The target was a bacterial beta-hydroxyacyl-(acyl-carrier-protein) dehydratase, FabA/FabZ.

Target sequence: MDPLKQALELLPHGPEFRFLDRLVSLEPGQRGSGEYTVRGDESFLHGHFPGRPLFPGVLLVEAAAQLAGTVAQSDPLLMPLPGLKLTALRSVKILGTARPGEVIHLEARITGRMGNLVQAEGTARVNGEPRSSRGNGSCERKGGDARRVDAQRRSSGDSGGVRV

Starting nanobody, numbered sequentially along the chain: QVQLVESGGGLVQPGGSLRLSCAASGFTFSSYIMGWFRQDPGKEREFVAALSPDGDRAAYADSVKGRFTISRDNAKNTLYLQMNNPKPEDTAVYYCARLRPGGNYRDSDFYDYWGQGTQVTVSS

Predicted structure:
């Protein structure tokens, strides 16, 4: 069994809200990288924007958070936290867009764990083809130009949740 | 009071083996994640391995994976590090440590109690 495919199975999201197609690298519990290809048929692209589909910037944040969660849940020593939810975002910058056919390259690193709280940093980069109507639609990581997400995930307590 | 006492260090030839022990007292040993770190003089402590409270799940530094095995005997309050096929680069003082609950087990800053260390020297 491919360890990267095995770890990807830890992602709890269904296909319409999954923004991580594959893992490229994984240091379990510490860091990882992955990719999502914008297909163009995603339902939310019909409204964002009519006639000019652009992957929503907030979903770049979600994609990075999904990778961070997968990295955290793959830890070889710690048990996966049930019901892990994104609870806070800090220092978010959205510096570009993604269009159909472009690949979103994701990176995430776990920066802290405190009880049922997981903290991570993440980036999403978009390398794209030039577009005639808008000039380049690429976004690349450079010093302060990368999309950056400081995310906290917490196993929240509904009555069936894990109490850590 | 919490005490951690390492033993079993010494001189070992490359390709040999050595087992380190850490005797724990003053706390409920079976409730804690425990770790091994190592340190050369003048350098920061380096993560080697950590082990879950029940002994069933372990994490290792890449440099020792496949060669070292962490284990514990909760009835004897003792943590072990089996060092197989040691290399000259494994020469260091080895420390046993107790993780604060919920801390990052790879980060020495999250360990609240440490042993005095035991020297391991792998001959060149």
């Amino acid at each position: 069994m491919d360890p990267l495919k095995q770890a990807l199975e830890l992602l709890p999201h269904g296909p319409e809200f999954r923004f991580l197609d594959r893992l490229v690298s994984l240091e379990p519990g510490q860091r990882g990288s992955g990719e999502y290809t914008v297909r163009g048929d995603e339902s939310f692209l019909h409204g964002h924007f009519p006639g000019r589909p652009l992957f929503p910037g907030v979903l770049l944040v979600e994609a990075a958070a999904q990778l961070a969660g997968t990295v955290a849940q793959s830890d070889p020593l710690l048990m996966p936290l049930p019901g892990l939810k994104l609870t806070a975002l800090r220092s978010v910058k959205i510096l570009g867009t993604a269009r159909p056919g472009e690949v979103i390259h994701l990176e995430a690193r776990i920066t802290g764990r405190m009880g049922n709280l997981v903290q991570a940093e993440g980036t999403a980069r978009v390398n794209g083809e030039p577009r005639s109507s808008r000039g380049n639609g690429s976004c690349e990581r450079k010093g302060g130009d990368a999309r950056r997400v400081d995310a906290q995930r917490r196993s929240s307590g509904d009555s069936g949740g894990v109490r850590v | 009071q919490v005490q951690l006492v390492e033993s079993g260090g010494g001189l070992v030839q490359p390709g040999g083996s050595l087992r380190l022990s850490c005797a724990a007292s003053g706390f409920t040993f079976s409730s804690y994640i425990m770790g091994w770190f190592r340190q050369d003089p003048g350098k920061e402590r380096e993560f080697v391995a950590a082990l879950s409270p029940d002994g069933d799940r372990a994490a290792y530094a890449d440099s020792v994976k496949g060669r070292f095995t962490i284990s514990r005997d909760n009835a004897k309050n003792t943590l072990y590090l089996q060092m197989n096929n040691p290399k000259p680069e494994d020469t260091a003082v080895y420390y046993c440590a107790r993780l604060r609950p919920g801390g990052n087990y790879r980060d020495s800053d999250f360990y609240d109690y440490w042993g005095q260390g035991t020297q391991v020297t792998v001959s060149s």

Every structure and effect on binding here is a computed estimate, plausible but never measured.

The first step made two changes in the binder, R57I and Y105W. Arg57 in CDR2 hydrogen-bonded to the backbone of the target's Asp75, Leu77 and Leu78, while Tyr105 in CDR3 lay against those residues and hydrogen-bonded to Asp75. The variant came out far behind the starting design in the prediction, with no reliable placement on the target. Isoleucine's side chain cannot donate hydrogen bonds and tryptophan lacks tyrosine's hydroxyl, so either change may have been responsible.

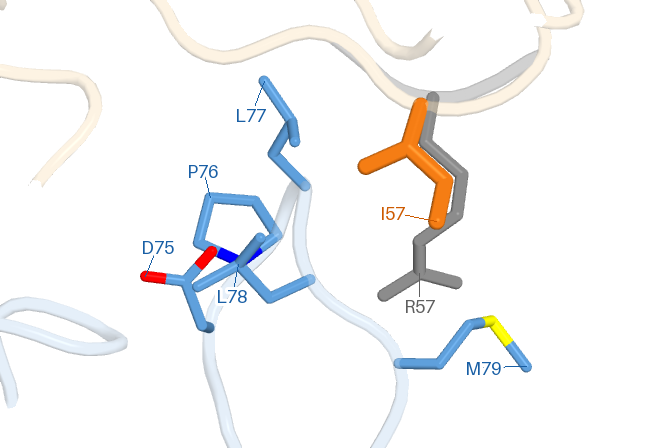
R57I laid onto the earlier pose, with the old side chain gray, the new one orange and target residues Asp75 to Met79 blue. These views use one predicted model apiece and draw its polar contacts as dashes; a bond that most other predictions lack is treated as absent in the text.

Next came S52D, G102H and F110L. Ser52 grazed the target's Leu77, Gly102 skirted its Arg113 to Gly115, and Phe110 rested on its Met114. The prediction put this design far behind the start. Its position was uncertain, leaving the effects of added charge, added bulk and a lost aromatic ring unresolved.

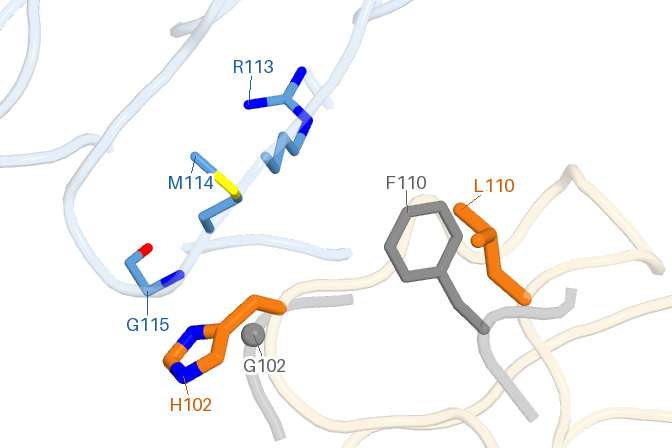
G102H and F110L beside target residues Arg113, Met114 and Gly115.

L51S and G102D altered two marginal contacts, those of Leu51 with the target's Leu77 and of Gly102 with its Arg113 to Gly115. This pair came out ahead in the prediction and became the current lead. Ser51 stayed peripheral, but Asp102 settled against the target's Gly115 and formed a backbone-to-backbone hydrogen bond. Replacing flexible glycine may have steadied CDR3, although Ser51 could also have contributed.

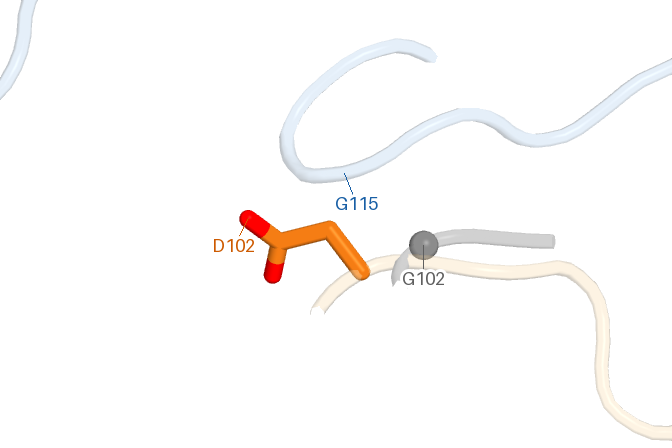
G102D beside the target's Gly115.

A50Y and S52V were then made in the current lead, where Ala50 brushed the target's Leu77 and Ser52 now sat against it. The result fell far behind in the prediction and had no dependable pose. Both replacements were larger, suggesting limited room around that leucine.

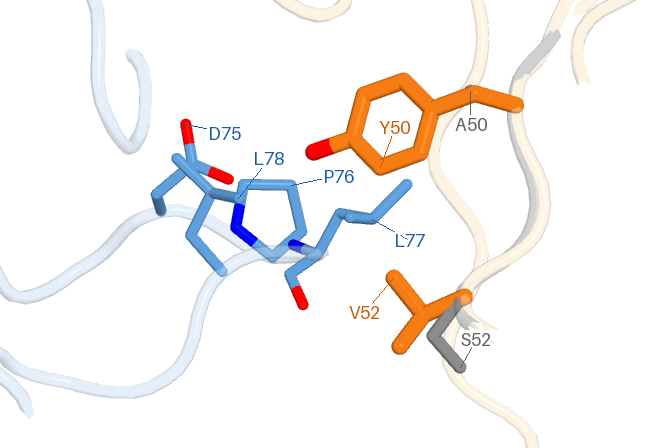
S52V and A50Y on the earlier pose, near target residues Asp75 to Leu78.

The following step combined A58T and D107K. Ala58 scarcely reached the target's Pro76 and Leu77, and Asp107 had no lasting contact. The variant came out about level in the prediction and was not kept. Thr58 and Lys107 were just as uninvolved, which probably explains why even a charge reversal was tolerated.

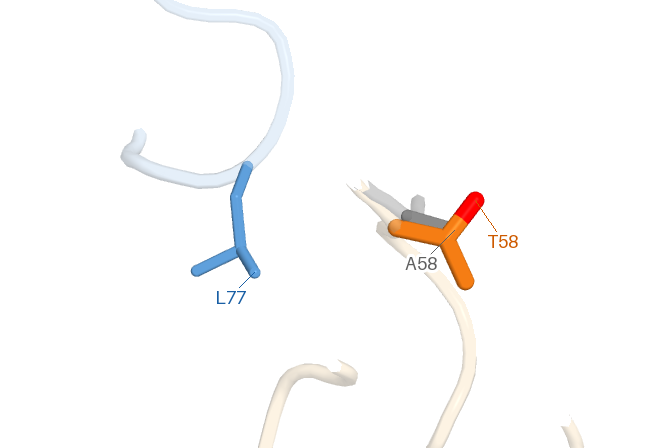
A58T beside the target's Leu77.

R57L and D102F affected both sides of the site. Arg57 hydrogen-bonded to the backbone of the target's Leu77 and lay along that residue and Met79, while Asp102 bonded to the target's Gly115. In the prediction the pair finished far behind, without a credible pose. Hydrophobic replacements may have removed one polar anchor and disturbed the loop carrying the other.

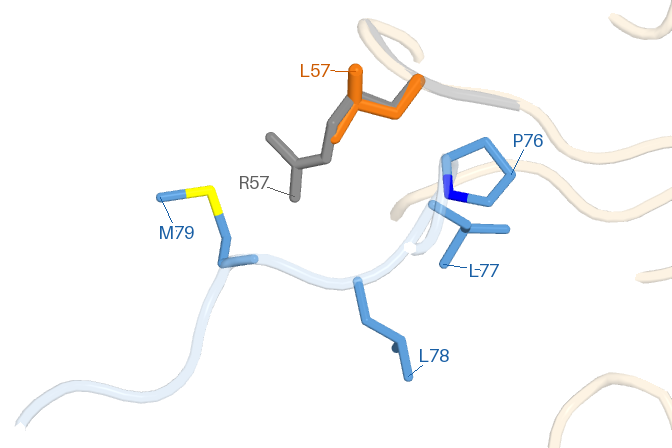
R57L on the earlier pose, with target residues Pro76 to Met79.

R57Q, D102G and R106V changed the same two contacts along with Arg106, which leaned on the target's Gln30. This design came out far behind in the prediction and could not be placed reliably. Since the starting design had docked with Gly102, the lost arginines were the likelier cause. Glutamine can donate hydrogen bonds, but it lacks arginine's reach and charge.

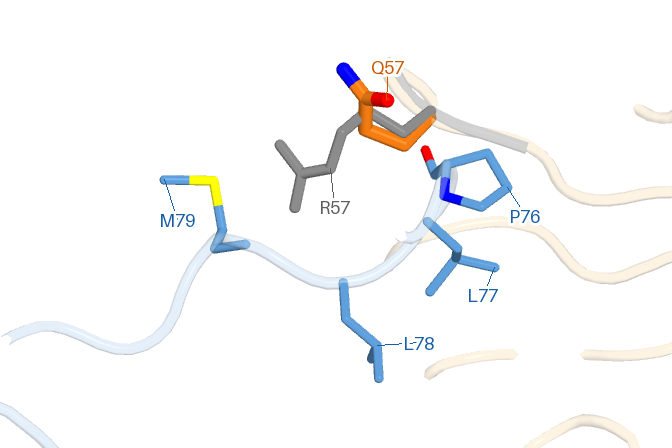
R57Q overlaid on the earlier pose, beside target residues Pro76 to Met79.

Another step brought A50E, D102T and R106T, where the old residues met the target's Leu77 (faintly), Gly115 and Gln30, respectively. The prediction left it far behind, with no settled arrangement. A carboxylate beside leucine could be costly to desolvate, though the two threonines could not be excluded as causes.

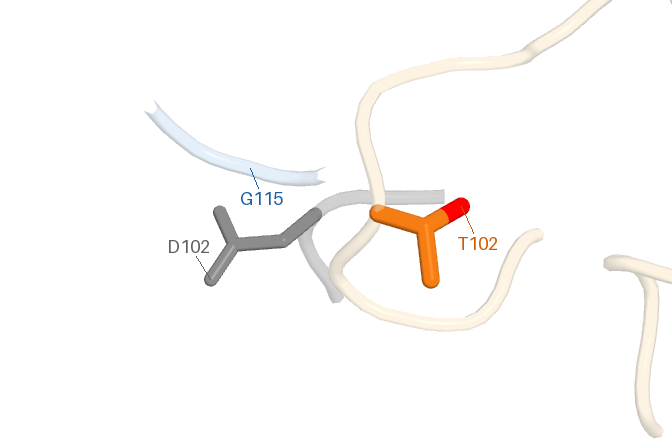
D102T on the earlier pose, beside the target's Gly115.

S52I and D102S replaced the serine against the target's Leu77 and the aspartate against its Gly115. The variant trailed far behind in the prediction, and its pose was unresolved. Ser102 could in principle have kept a backbone hydrogen bond, so crowding by Ile52 was a plausible explanation.

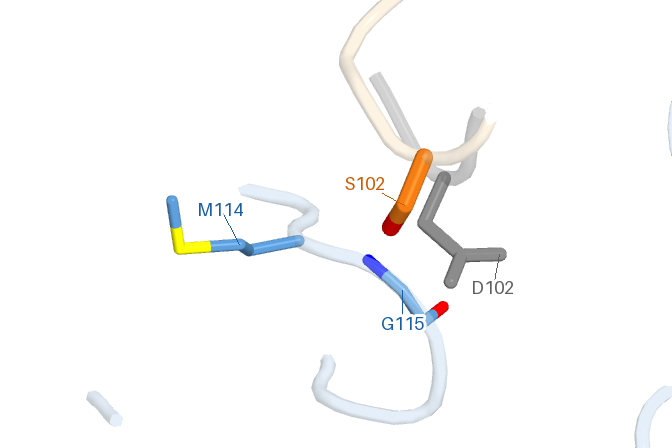
D102S on the earlier pose, near target residues Met114 and Gly115.

With S52N and Y105V, both changes faced the target's Leu77, and the outgoing tyrosine also touched its Leu78 and hydrogen-bonded to its Asp75. This pair came out far behind in the prediction. No trustworthy pose emerged, perhaps because valine offers neither the broad ring nor the hydroxyl, or because asparagine needed more room than serine.

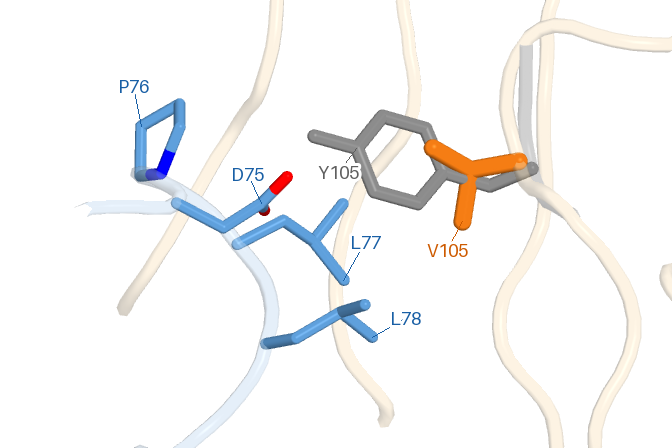
Y105V on the earlier pose, with target residues Asp75 to Leu78.

A58Y and Y105K exchanged that same tyrosine and the alanine at the fringe of the target's Pro76 and Leu77. The design landed far behind in the prediction, with no clear docking. Lysine might have paired with the target's Asp75, but charge apparently could not offset the lost ring, the added bulk at position 58, or both.

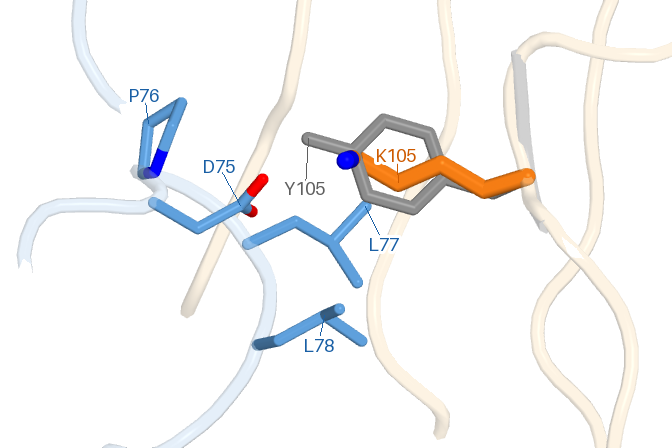
Y105K overlaid on the earlier pose, near target residues Asp75 to Leu78.

I33Y, R57F and A59K altered three residues that all pressed on the target's Leu77, with Arg57 also bonding to its backbone. The prediction placed the variant far behind and gave it no firm pose. Aromatic rings can suit a leucine, but here the new shapes probably disrupted a close fit.

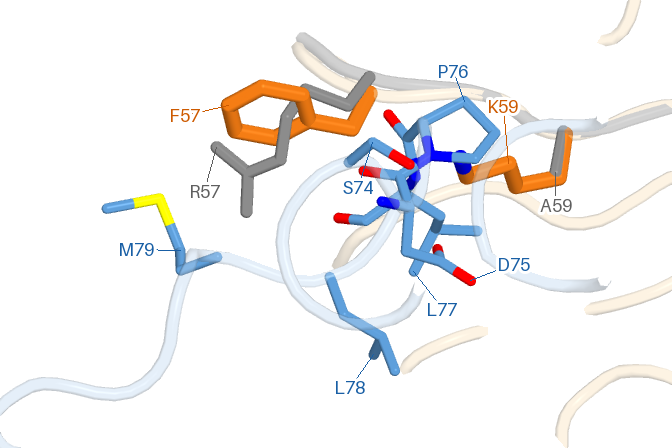
R57F and A59K on the earlier pose, with target residues Ser74 to Met79.

D102L and R106Q removed two CDR3 charges, from residues touching the target's Gly115 and Gln30. The pair came out far behind in the prediction, without a defined placement. The binder residues around the target's Leu77 were unchanged, which suggested that their grip alone was insufficient.

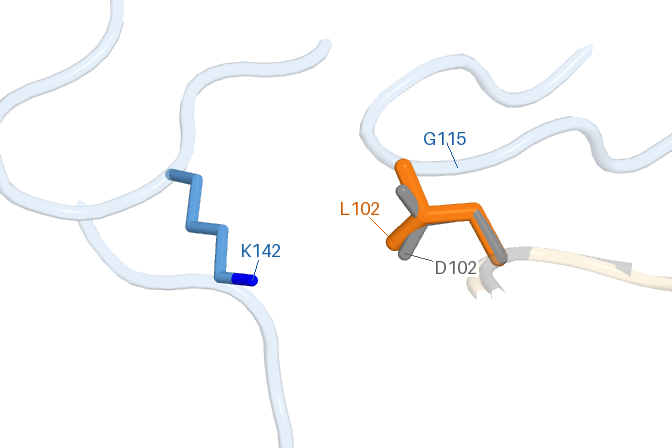
D102L on the earlier pose, with target residues Gly115 and Lys142.

I33M, D102V and Y105D followed, at positions contacting the target's Leu77, Gly115 and Asp75, respectively. This combination ended far behind in the prediction, and its contacts could not be assigned. Repulsion between the new Asp105 and the target's Asp75 was one possible cause.

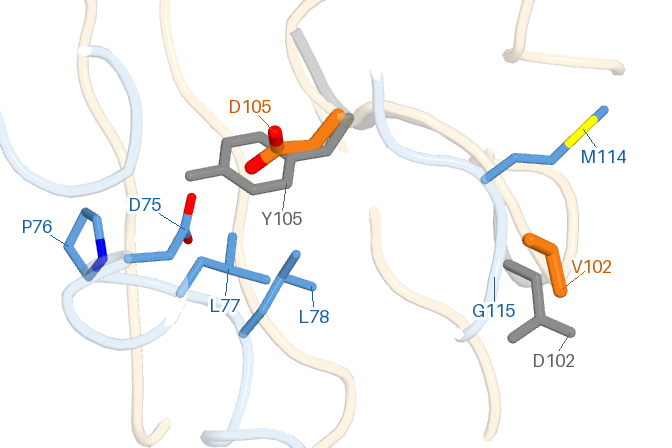
D102V and Y105D on the earlier pose, with target residues Asp75 to Leu78, Met114 and Gly115.

I33L was paired with the reversion S51L. Ile33 rested on the target's Leu77, which Ser51 only brushed. The variant came out behind in the prediction. Both leucines preserved those contacts, and the binder's Phe110 regained the target's Met114, so the contacts did not explain the setback.

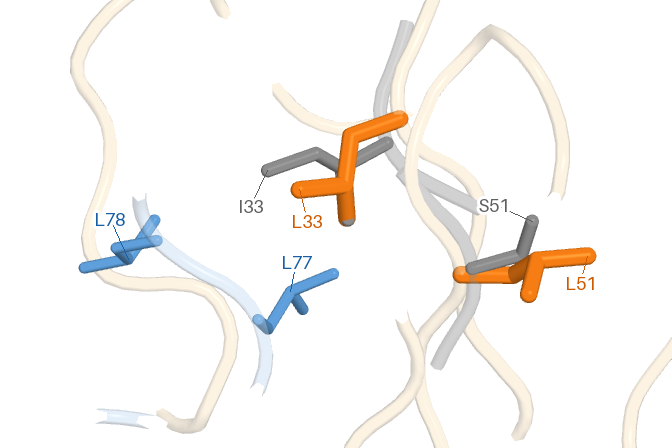
I33L and S51L beside target residues Leu77 and Leu78.

I33L was then combined with S108A, changing the isoleucine on the target's Leu77 and a serine with no persistent contact. The prediction put this design behind the current lead. Again Leu33 met the target's Leu77 and Phe110 its Met114. Two setbacks sharing I33L suggested a preference for isoleucine's branching, although the change was never tested alone.

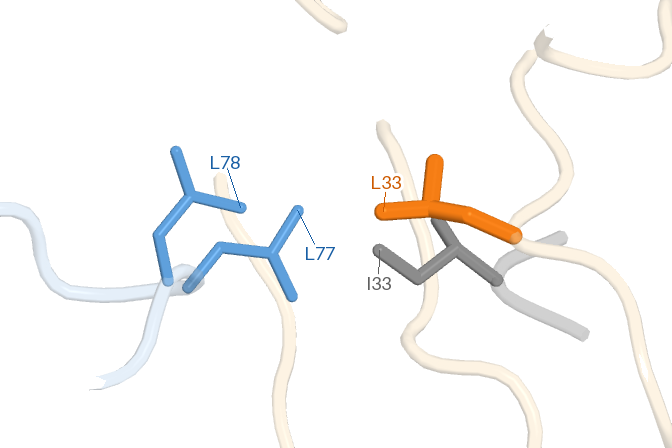
I33L with target residues Leu77 and Leu78.

A58K, D107K and F110R added positive charge. Ala58 lay at the edge of the target's Pro76 and Leu77, while Asp107 and Phe110 lacked stable contacts in the current lead. The variant came out ahead in the prediction, and all three changes were carried forward. Lys107 hydrogen-bonded to the backbone of the target's Thr111, whereas Lys58 stayed marginal and Arg110 found no regular partner. The binder's Asn104 gained packing and a hydrogen bond to the backbone of the target's Arg113, as Asp102 let go of the target's Gly115. CDR3 may have shifted toward this target strand. D107K had made no such bond when paired with A58T, so its role apparently depended on the accompanying changes.

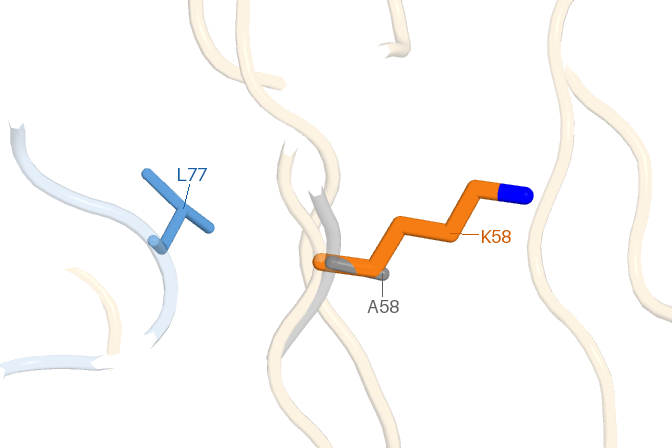
A58K beside the target's Leu77.

N104D and the reversion R110F came next. Asn104 lay against the target's Gly112 and Arg113 and bonded to the latter's backbone, while Arg110 remained unengaged. This design came out ahead in the prediction and became the current lead. Asp104 kept the hydrogen bond and touched the target's Arg113 and Met114, and Phe110 settled on that methionine. Asp102 recovered its contacts with the target's Gly115, although Arg106 lost a hydrogen bond to the target's Gln30. An aromatic ring suits methionine, and an acid near arginine may be favorable even without a salt bridge, so either change could have helped.

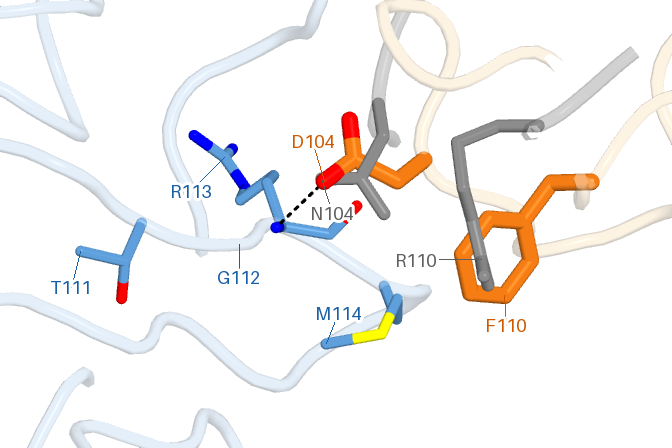
N104D and R110F beside target residues Thr111 to Met114.

That design was the best overall, carrying L51S, A58K, G102D, N104D and D107K. It came out far ahead of the start in the prediction, with an interface modelled at moderate confidence.

Final sequence: QVQLVESGGGLVQPGGSLRLSCAASGFTFSSYIMGWFRQDPGKEREFVAASSPDGDRKAYADSVKGRFTISRDNAKNTLYLQMNNPKPEDTAVYYCARLRPDGDYRKSDFYDYWGQGTQVTVSS

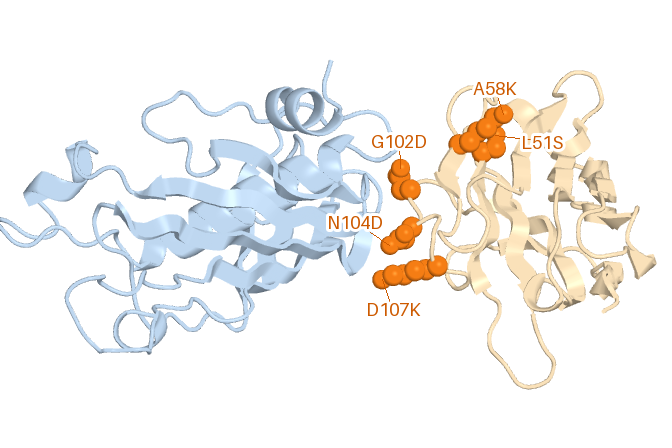
The final complex, with the target pale blue, the binder pale orange and side chains that differ from the start as orange spheres.

The predictions favored a binder that held two parts of this target together. At the loop from Asp75 to Met79, the binder surrounded the target's Leu77 with branched Ile33, small Ser52 and Ala59, and two residues that combined packing with hydrogen bonding. These were Arg57, a long donor reaching the loop's backbone, and Tyr105, an aromatic donor to the target's Asp75. The binder's Arg106 added a salt bridge to that aspartate and rested on the target's Gln30.

Along the target's Thr111 to Gly115, the predictions favored hydrogen bonds to the backbone from the binder's Asp102, Asp104 and Lys107, with aromatic Phe110 on the target's Met114. They disfavored designs with larger residues at binder positions 50, 52 or 59, or with replacements for Ile33, Arg57, Asp102, Tyr105 or Arg106. Because every step combined changes, these preferences are better supported as a pattern than for any one residue.